# Design review: a nanobody against TusB

The target was the sulfurtransferase complex subunit TusB from Gammaproteobacteria.

Target sequence: MKLITLTKPLLDTTALSAICAPGDAILLRQDAVYLCLQPGLTLPVPVLALASDVQWRNIVPQTKVELIDDARWVELCASANQNLLWN

Starting nanobody, numbered sequentially: QVQLVESGGGLVQAGDSLRLSCAASGRTDSLDFMGWFRQAPGKERERVASILIGYGLTDYADSVKGRFTISRDNAKRTLYLQMNTLKPEDTAVYYCAALDERDDLYWGQGTQVTVSS

Predicted structure:
Amino acid sequence: MKLITLTKPLLDTTALSAICAPGDAILLRQDAVYLCLQPGLTLPVPVLALASDVQWRNIVPQTKVELIDDARWVELCASANQNLLWN
Amino acid sequence: QVQLVESGGGLVQAGDSLRLSCAASGRTDSLDFMGWFRQAPGKERERVASILIGYGLTDYADSVKGRFTISRDNAKRTLYLQMNTLKPEDTAVYYCAALDERDDLYWGQGTQVTVSS
């Protein structure tokens, strides 16, 4: 399964959804965590955000996103079949 | 590319201290994370201690809080783990891990720590 990482807050939901398959996950890192402020953000796979990036920016998430710590971040990167950086 | 080489493991008695080192080489300027993981026989690998480099934030597993200290020497590109008051349950292979700005994950070869009672 793929781990798809976003680092920028710009989102083409159609293009991103087209590459998602069941069991994939999206990870929001760096400035992409600002996407947590969009109410009703809907993607076909689970959306995760690195808790440190969220906390550093003083974001209170307004959408359904799972916050993960650095230990979980490493585990996900190690276990994914493909790590994809979405620019 | 980043290469990680651990050292400092060994056989010690309960209550002793050890200091592990992880020498990093290659493109180390772009690292976002460094940390220590351990794996005991028959168990899953677990995070022991970590540094988020850009933020300077450290974190520890509950089982080692107050006993272990992670630190980093930026000039030497070396990550340390000071392990005090060692217990038999700390026996494991200890691995250094790093993530760079592209989320590429690097592991060291591991160093054995054995704590006898």
């Amino acid at each position: 399964m793929k781990l798809i990482t976003l680092t920028k807050p710009l989102l083409d939901t159609t293009a991103l959804s087209a590459i998602c398959a069941p069991g994939d996950a999206i990870l929001l890192r760096q400035d992409a965590v600002y996407l947590c402020l969009q109410p009703g953000l809907t993607l076909p796979v689970p959306v995760l955000a690195l808790a440190s990036d969220v906390q550093w920016r003083n974001i209170v998430p307004q959408t359904k996103v799972e916050l993960i710590d650095d230990a979980r971040w490493v585990e996900l990167c190690a276990s994914a079949n493909q790590n994809l950086l979405w620019n | 590319q980043v290469q990680l080489v651990e050292s400092g493991g060994g056989l010690v008695q309960a209550g002793d201290s050890l200091r592990l080192s992880c020498a990093a080489s290659g493109r180390t300027d772009s690292l976002d994370f460094m940390g220590w993981f351990r794996q005991a026989p028959g168990k899953e690998r677990e995070r022991v201690a970590s540094i988020l480099i850009g933020y300077g934030l450290t974190d520890y597993a509950d089982s080692v809080k107050g006993r272990f200290t992670i630190s980093r020497d930026n000039a030497k590109r070396t990550l340390y783990l000071q392990m005090n008051t060692l217990k038999p349950e700390d026996t494991a292979v200890y691995y250094c891990a790093a993530l760079d700005e592209r989320d590429d994950l690097y592991w060291g070869q591991g160093t054995q720590v054995t704590v006898s009672s």

All structures were computed, so every effect on binding is a prediction rather than a measurement.

## CDR3 and CDR1 around target Trp73

The first candidate carried D103N in CDR3, where Asp103 had formed a salt bridge with target Arg29 and packed against it and Trp73. The substitution amounted to a predicted upgrade to binding, and this candidate became the reference, the best design so far and the base for further changes. Asn103 hydrogen-bonded to target Thr5 and Trp73 and packed against both and Cys77. A neutral amide probably suited these partly nonpolar surroundings better than a charge.

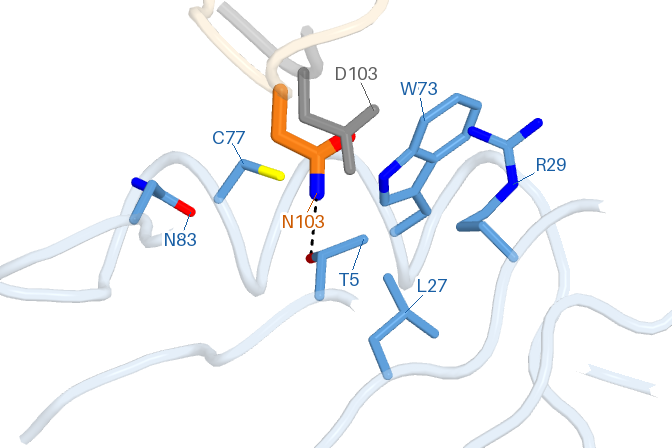
D103N near target Thr5, Arg29, Trp73 and Cys77, with the old side chain gray, the new one orange and target residues blue. Here and below, any dashes link polar atoms that lie close in one sampled model; only those that persist from model to model count as bonds in the text.

F33L changed a CDR1 phenylalanine that had rested against target Asp70, Trp73 and Val74. When it was made, predicted binding went down. Leu33 no longer reached Val74, and the salt bridge from binder Arg47 to target Asp70 disappeared, as did binder Tyr55's contact with target Ser52. Leucine likely covered this patch less fully than a flat ring.

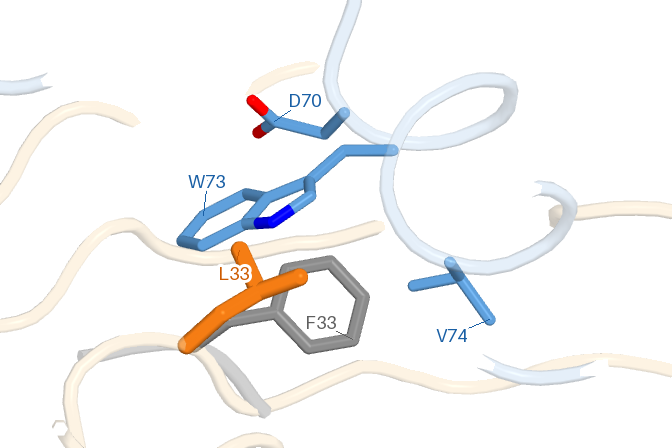
F33L beside target Asp70, Trp73 and Val74.

F33A cut the same ring, which lay on target Asp70, Trp73 and Val74, back to a methyl group. This candidate was a far weaker predicted hit than the reference. It could not be placed reliably on the target, plausibly because so much hydrophobic surface had gone.

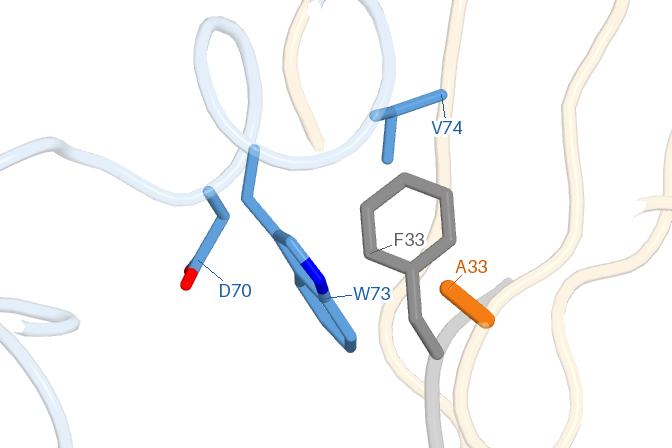
F33A with target Asp70, Trp73 and Val74.

## CDR2 and the target helix at Ser52 to Arg57

L57H replaced a CDR2 leucine that had only grazed target Ser52. The computed verdict was that it destabilized binding. His57 was just as peripheral, but binder Tyr55 lost its packing on target Ser52, and binder Asn103 its hydrogen bond to target Trp73. The contacts at position 57 itself did not explain the result.

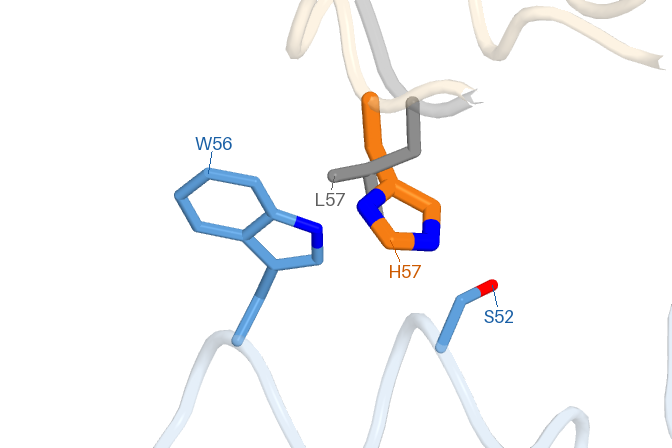
L57H near target Ser52 and Trp56.

Y55N altered a CDR2 tyrosine that had packed against target Ser52, Asp53 and Trp56 while hydrogen-bonding to Asp53 and Arg57. With it installed, the nanobody was predicted to be a far inferior binder. Asn55 retained only the Trp56 contact. Although polar, it was probably too short to reach the tyrosine's hydrogen-bond partners.

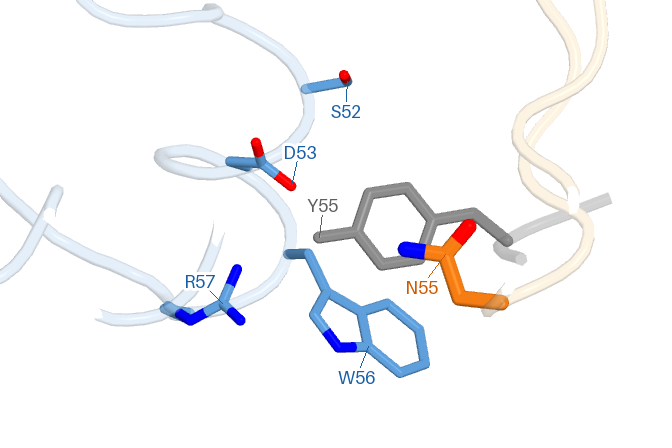
Y55N facing target Ser52, Asp53, Trp56 and Arg57.

## Along the target helix at Asp70 to Ala78

L105V shortened a CDR3 leucine that had lain against target Val74, Cys77 and Ala78. Of the two designs, the better predicted binder was the reference. Val105 kept Cys77 and Ala78 but lost Val74, suggesting that leucine's reach mattered. Binder Asn103 also gained a contact with target Asn83 and lost its hydrogen bond to Trp73.

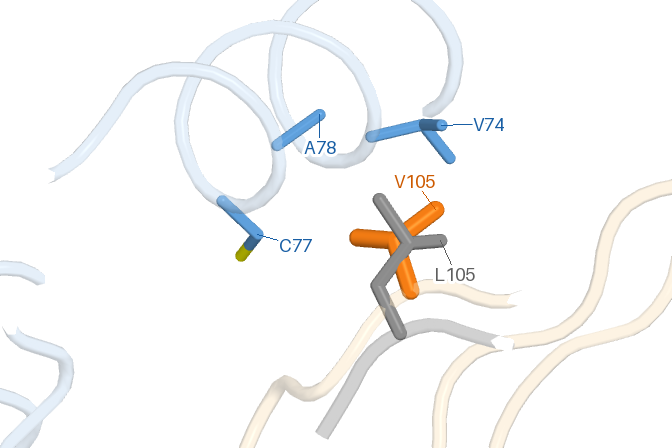
L105V against target Val74, Cys77 and Ala78.

S50P replaced the CDR2 serine that had hydrogen-bonded to target Asp70. It counted as a large downgrade to predicted binding, and no dependable bound arrangement emerged. Proline lacks both the hydroxyl and a backbone NH, and its rigid ring may have distorted the start of CDR2.

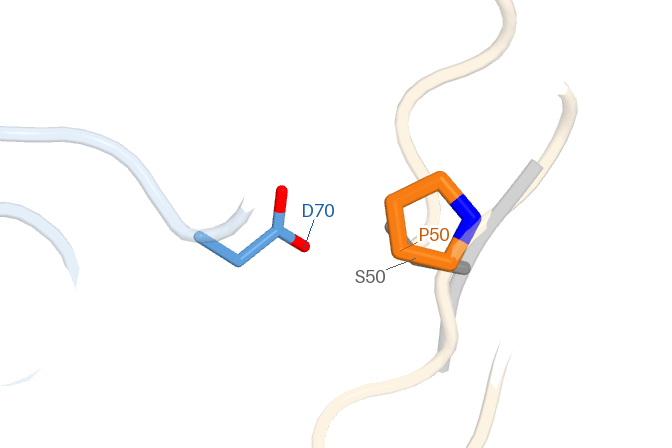
S50P near target Asp70, with the candidate laid onto the earlier design's pose.

## CDR2 between target Trp56 and Trp73

Y55W put a larger ring in place of the tyrosine that had engaged target Ser52, Asp53, Trp56 and Arg57. With this change, predicted binding fell sharply. Trp55 touched only Trp56, and binder Leu52 came away from target Trp73. Aromatic character alone seemed insufficient without tyrosine's shape and hydroxyl.

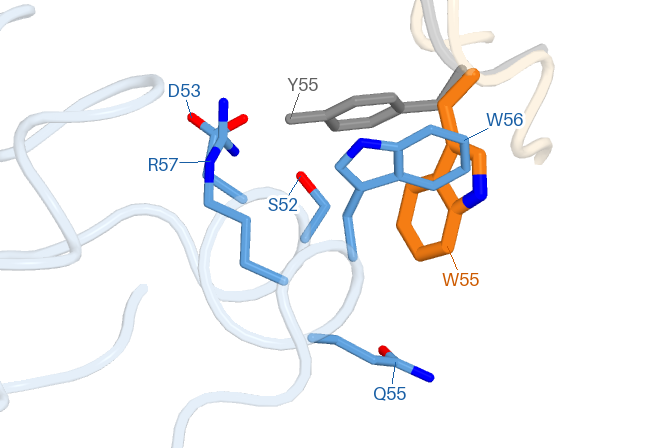
Y55W among target Ser52, Asp53, Gln55, Trp56 and Arg57.

L52G removed a CDR2 side chain that had leaned on target Trp73. The result was a much weaker predicted hit than the reference, with no trustworthy placement on the target. Glycine may have left a gap beside Trp73 while making the loop more flexible.

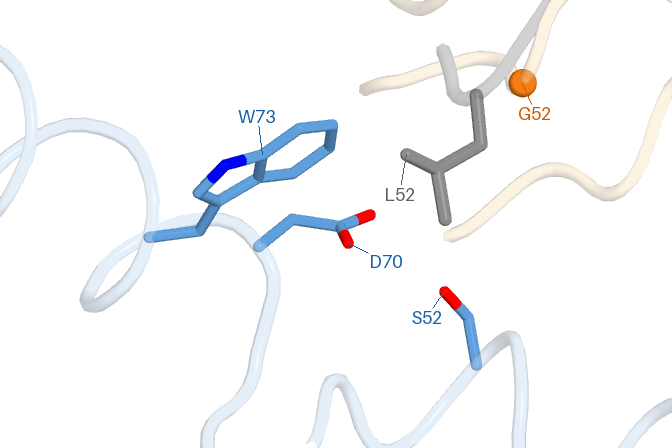
L52G near target Ser52, Asp70 and Trp73.

Y55E introduced an acid where the tyrosine had touched target Ser52 and Trp56 and hydrogen-bonded to Asp53 and Arg57. The prediction classed it as destabilizing for binding. Glu55 still packed against Trp56 but sat near the like charge of Asp53, a probable source of repulsion. Binder Leu52 and Asn103 gained contacts with target Leu50 and Asn83, respectively. However, binder Asp32 lost its salt bridge to target Arg29, binder Leu99 left target Val74, and Asn103 no longer hydrogen-bonded to target Trp73.

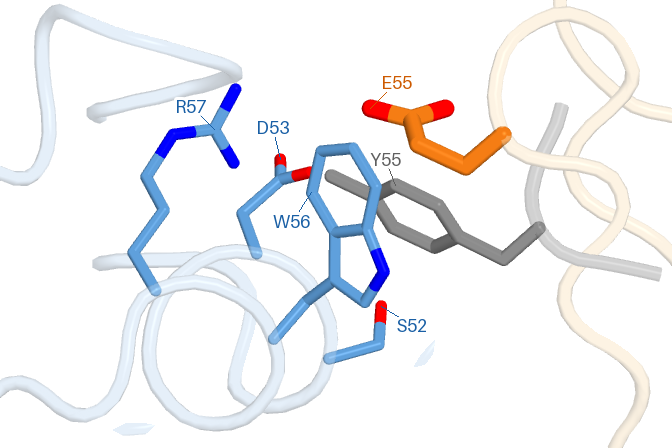
Y55E beside target Ser52, Asp53, Trp56 and Arg57.

## CDR3 and CDR1 over target Trp73, Val74 and Cys77

N103Y replaced the CDR3 amide that had hydrogen-bonded to target Thr5 and Trp73 and touched Cys77. With tyrosine installed, the nanobody was expected to be a far poorer binder. Its position on the target was uncertain, and the ring was perhaps too large for the space asparagine had occupied.

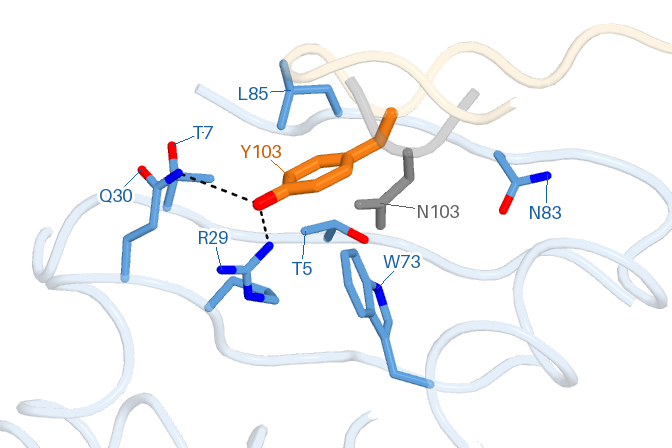
N103Y with target Thr5, Arg29, Trp73, Asn83 and their neighbors.

L105P placed proline in CDR3, where leucine had contacted target Val74, Cys77 and Ala78. Between this candidate and the reference, predicted binding favored the reference. Like valine, Pro105 kept Cys77 and Ala78 but missed Val74, again pointing to insufficient reach. Binder Tyr55 also left target Ser52, and binder Asn103 lost its hydrogen bond to target Trp73.

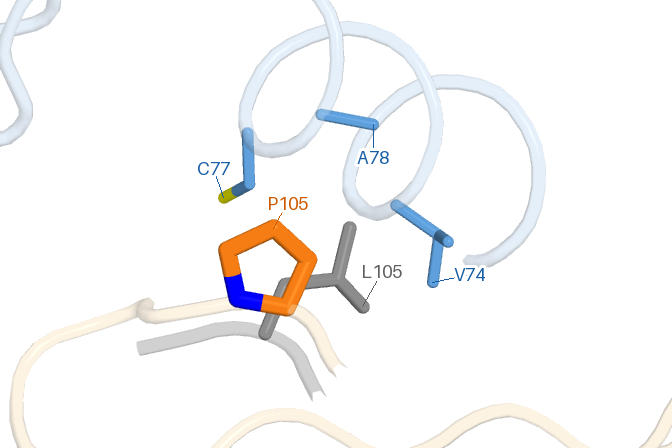
L105P alongside target Val74, Cys77 and Ala78.

F33W enlarged the CDR1 ring that had covered target Asp70, Trp73 and Val74. It registered as a downgrade to modeled binding. Trp33 kept that packing and added a hydrogen bond to Asp70, but binder Leu52 separated from target Trp73, and binder Tyr55 from target Ser52. The extra bulk may have displaced CDR2, costing more than the new bond offered.

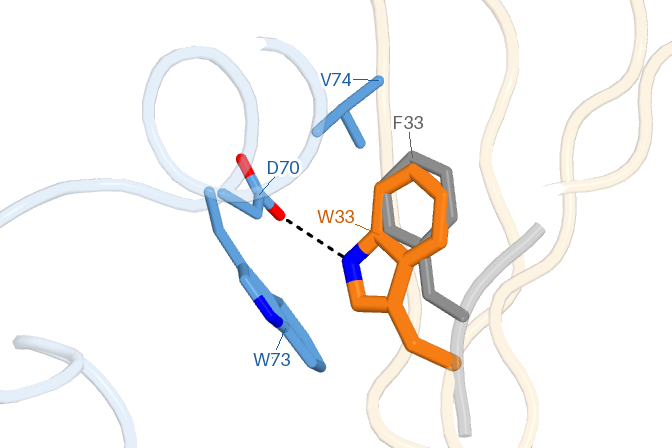
F33W over target Asp70, Trp73 and Val74.

L99F changed a CDR3 leucine that had nestled against target Trp73, Val74 and Cys77. Once it was made, predicted binding dropped steeply. No convincing complex was obtained, possibly because a rigid ring could not fit where the smaller, branched leucine had.

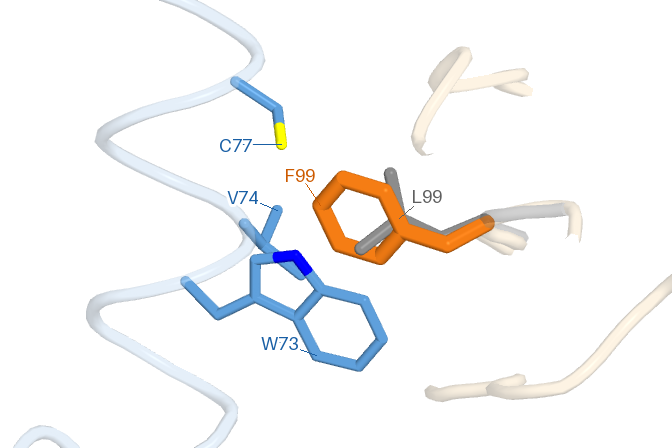
L99F near target Trp73, Val74 and Cys77, with the candidate laid onto the earlier design's pose.

L99R brought a long, charged side chain to the same site on target Trp73, Val74 and Cys77. This candidate was a far weaker computed hit than the reference, and its binding mode remained unresolved. Size may again have been the problem, compounded by the cost of burying a charge.

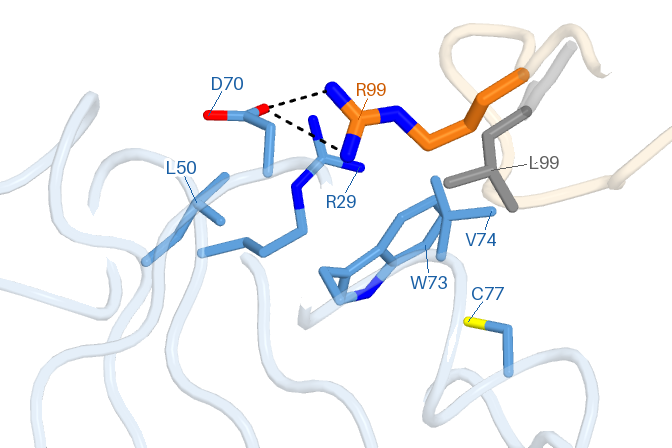
L99R with target Arg29, Asp70, Trp73, Val74 and Cys77.

N103H put an imidazole ring in place of the amide that had engaged target Thr5, Trp73 and Cys77. The modeled verdict was strongly destabilizing for binding. As with tyrosine, the nanobody could not be positioned with confidence, suggesting that this site had little tolerance for rings, even polar ones.

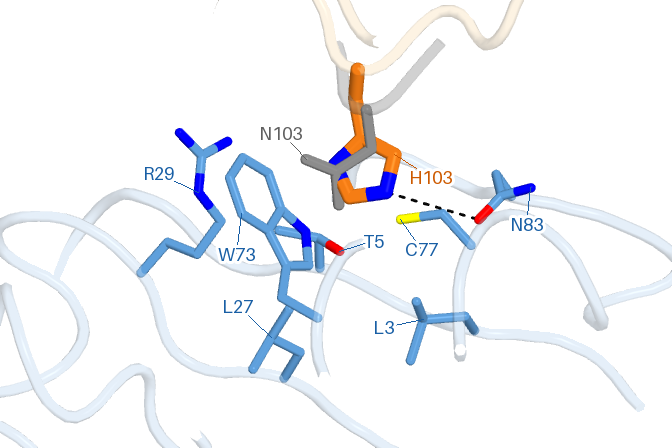
N103H among target Thr5, Leu27, Arg29, Trp73, Cys77 and Asn83.

## CDR2 near target Asp53

Y55M set a flexible, nonpolar chain where tyrosine had met target Ser52, Asp53, Trp56 and Arg57. With methionine in place, the nanobody was an inferior binder in the prediction. Met55 held only Trp56, while binder Leu99 lost target Val74 and binder Asn103 lost its hydrogen bond to target Trp73. Every replacement for Tyr55 had forfeited the hydrogen bonds to Asp53 and Arg57, a likely shared cause, though the contacts did not explain why methionine and glutamate cost less than asparagine and tryptophan.

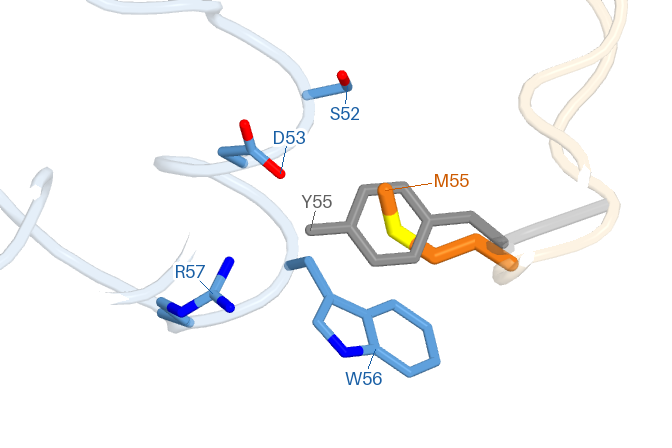
Y55M facing target Ser52, Asp53, Trp56 and Arg57.

L52R exchanged the CDR2 leucine on target Trp73 for arginine. Of the two designs, the better predicted binder was the candidate, which became the reference with D103N/L52R. Arg52 still packed against Trp73 and added a salt bridge to target Asp53 and a hydrogen bond to target Ser52. Its aliphatic stem apparently stood in for leucine while its tip reached polar partners.

Target Arg29 also gained hydrogen bonds with binder Asn103 and the backbone of binder Asp100 and Glu101. Together, these gains seemed to outweigh several costs: Arg52 lay near the positive charge of Arg29, binder Arg47 and Ser50 lost their polar links to target Asp70, and binder Tyr55 left target Ser52.

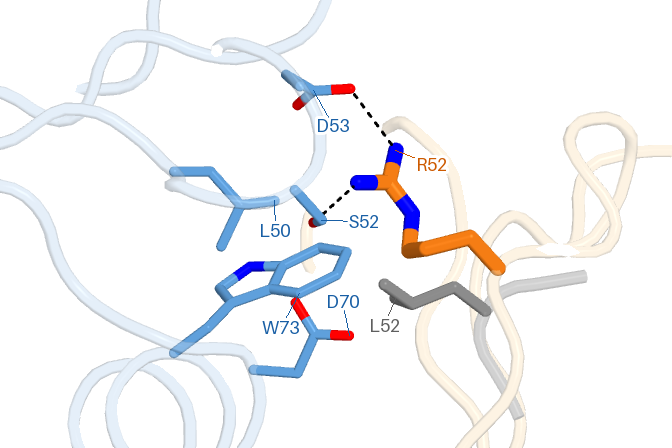
L52R among target Leu50, Ser52, Asp53, Asp70 and Trp73.

## CDR3 beside target Val74 and Ala78

L105V was tried on the new reference, in which Leu105 contacted target Val74 and Ala78. It amounted to a predicted downgrade to binding. Val105 touched only target Cys77. In both backgrounds, the shorter side chain had lost Val74, supporting the inference that length mattered here.

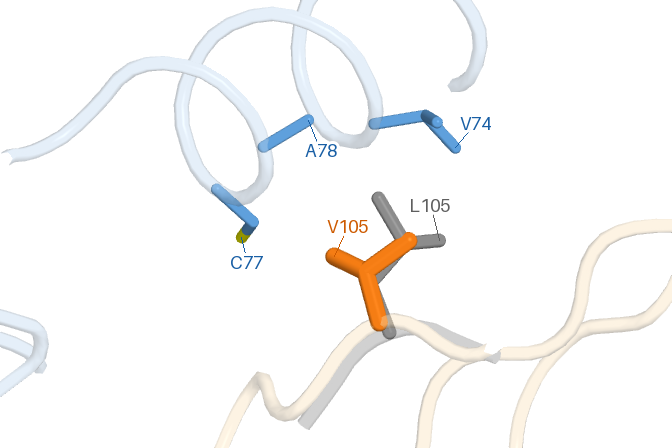
L105V near target Val74, Cys77 and Ala78.

## The interface as a whole

The best design overall carried D103N/L52R. It was predicted to bind better than the starting nanobody, with moderate confidence in its modeled interface.

Final sequence: QVQLVESGGGLVQAGDSLRLSCAASGRTDSLDFMGWFRQAPGKERERVASIRIGYGLTDYADSVKGRFTISRDNAKRTLYLQMNTLKPEDTAVYYCAALDERNDLYWGQGTQVTVSS

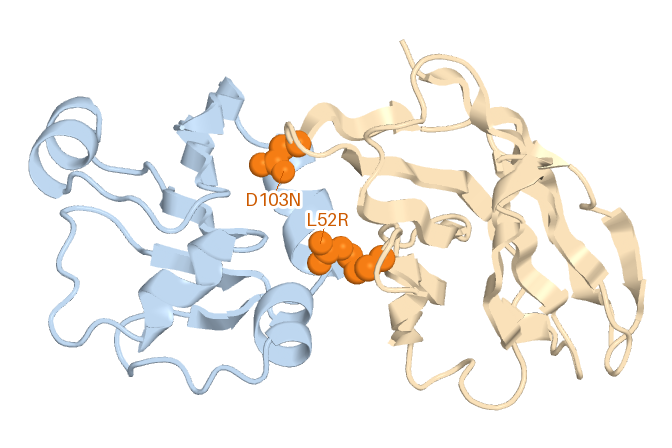
The whole final complex, with the target pale blue, the binder pale orange and the side chains changed by D103N/L52R as orange spheres.

The predictions favored closely fitted hydrophobic cover over target Trp73, Val74, Cys77 and Ala78. Binder Phe33, Leu99 and Leu105 supplied it, with framework Phe37 and Trp107 also resting on Val74. Position 33 preferred phenylalanine to both smaller and larger residues, position 99 a moderately sized aliphatic chain, and position 105 enough length to reach Val74.

Around that patch, they favored specific polar partners on the binder: tyrosine at 55 to pack against target Trp56 and bond to Asp53 and Arg57, arginine at 52 to span target Trp73 and Asp53, and a compact neutral amide at 103 for target Thr5, Arg29 and Trp73. Binder Asp32 retained its salt bridge with target Arg29 but, like the framework contacts, was never varied.

The changes to avoid in the binder, on these predictions, were rings at 99 or 103, arginine at 99, proline at 50, glycine at 52, histidine at 57, shorter side chains at 105, and every tested replacement of Phe33 or Tyr55.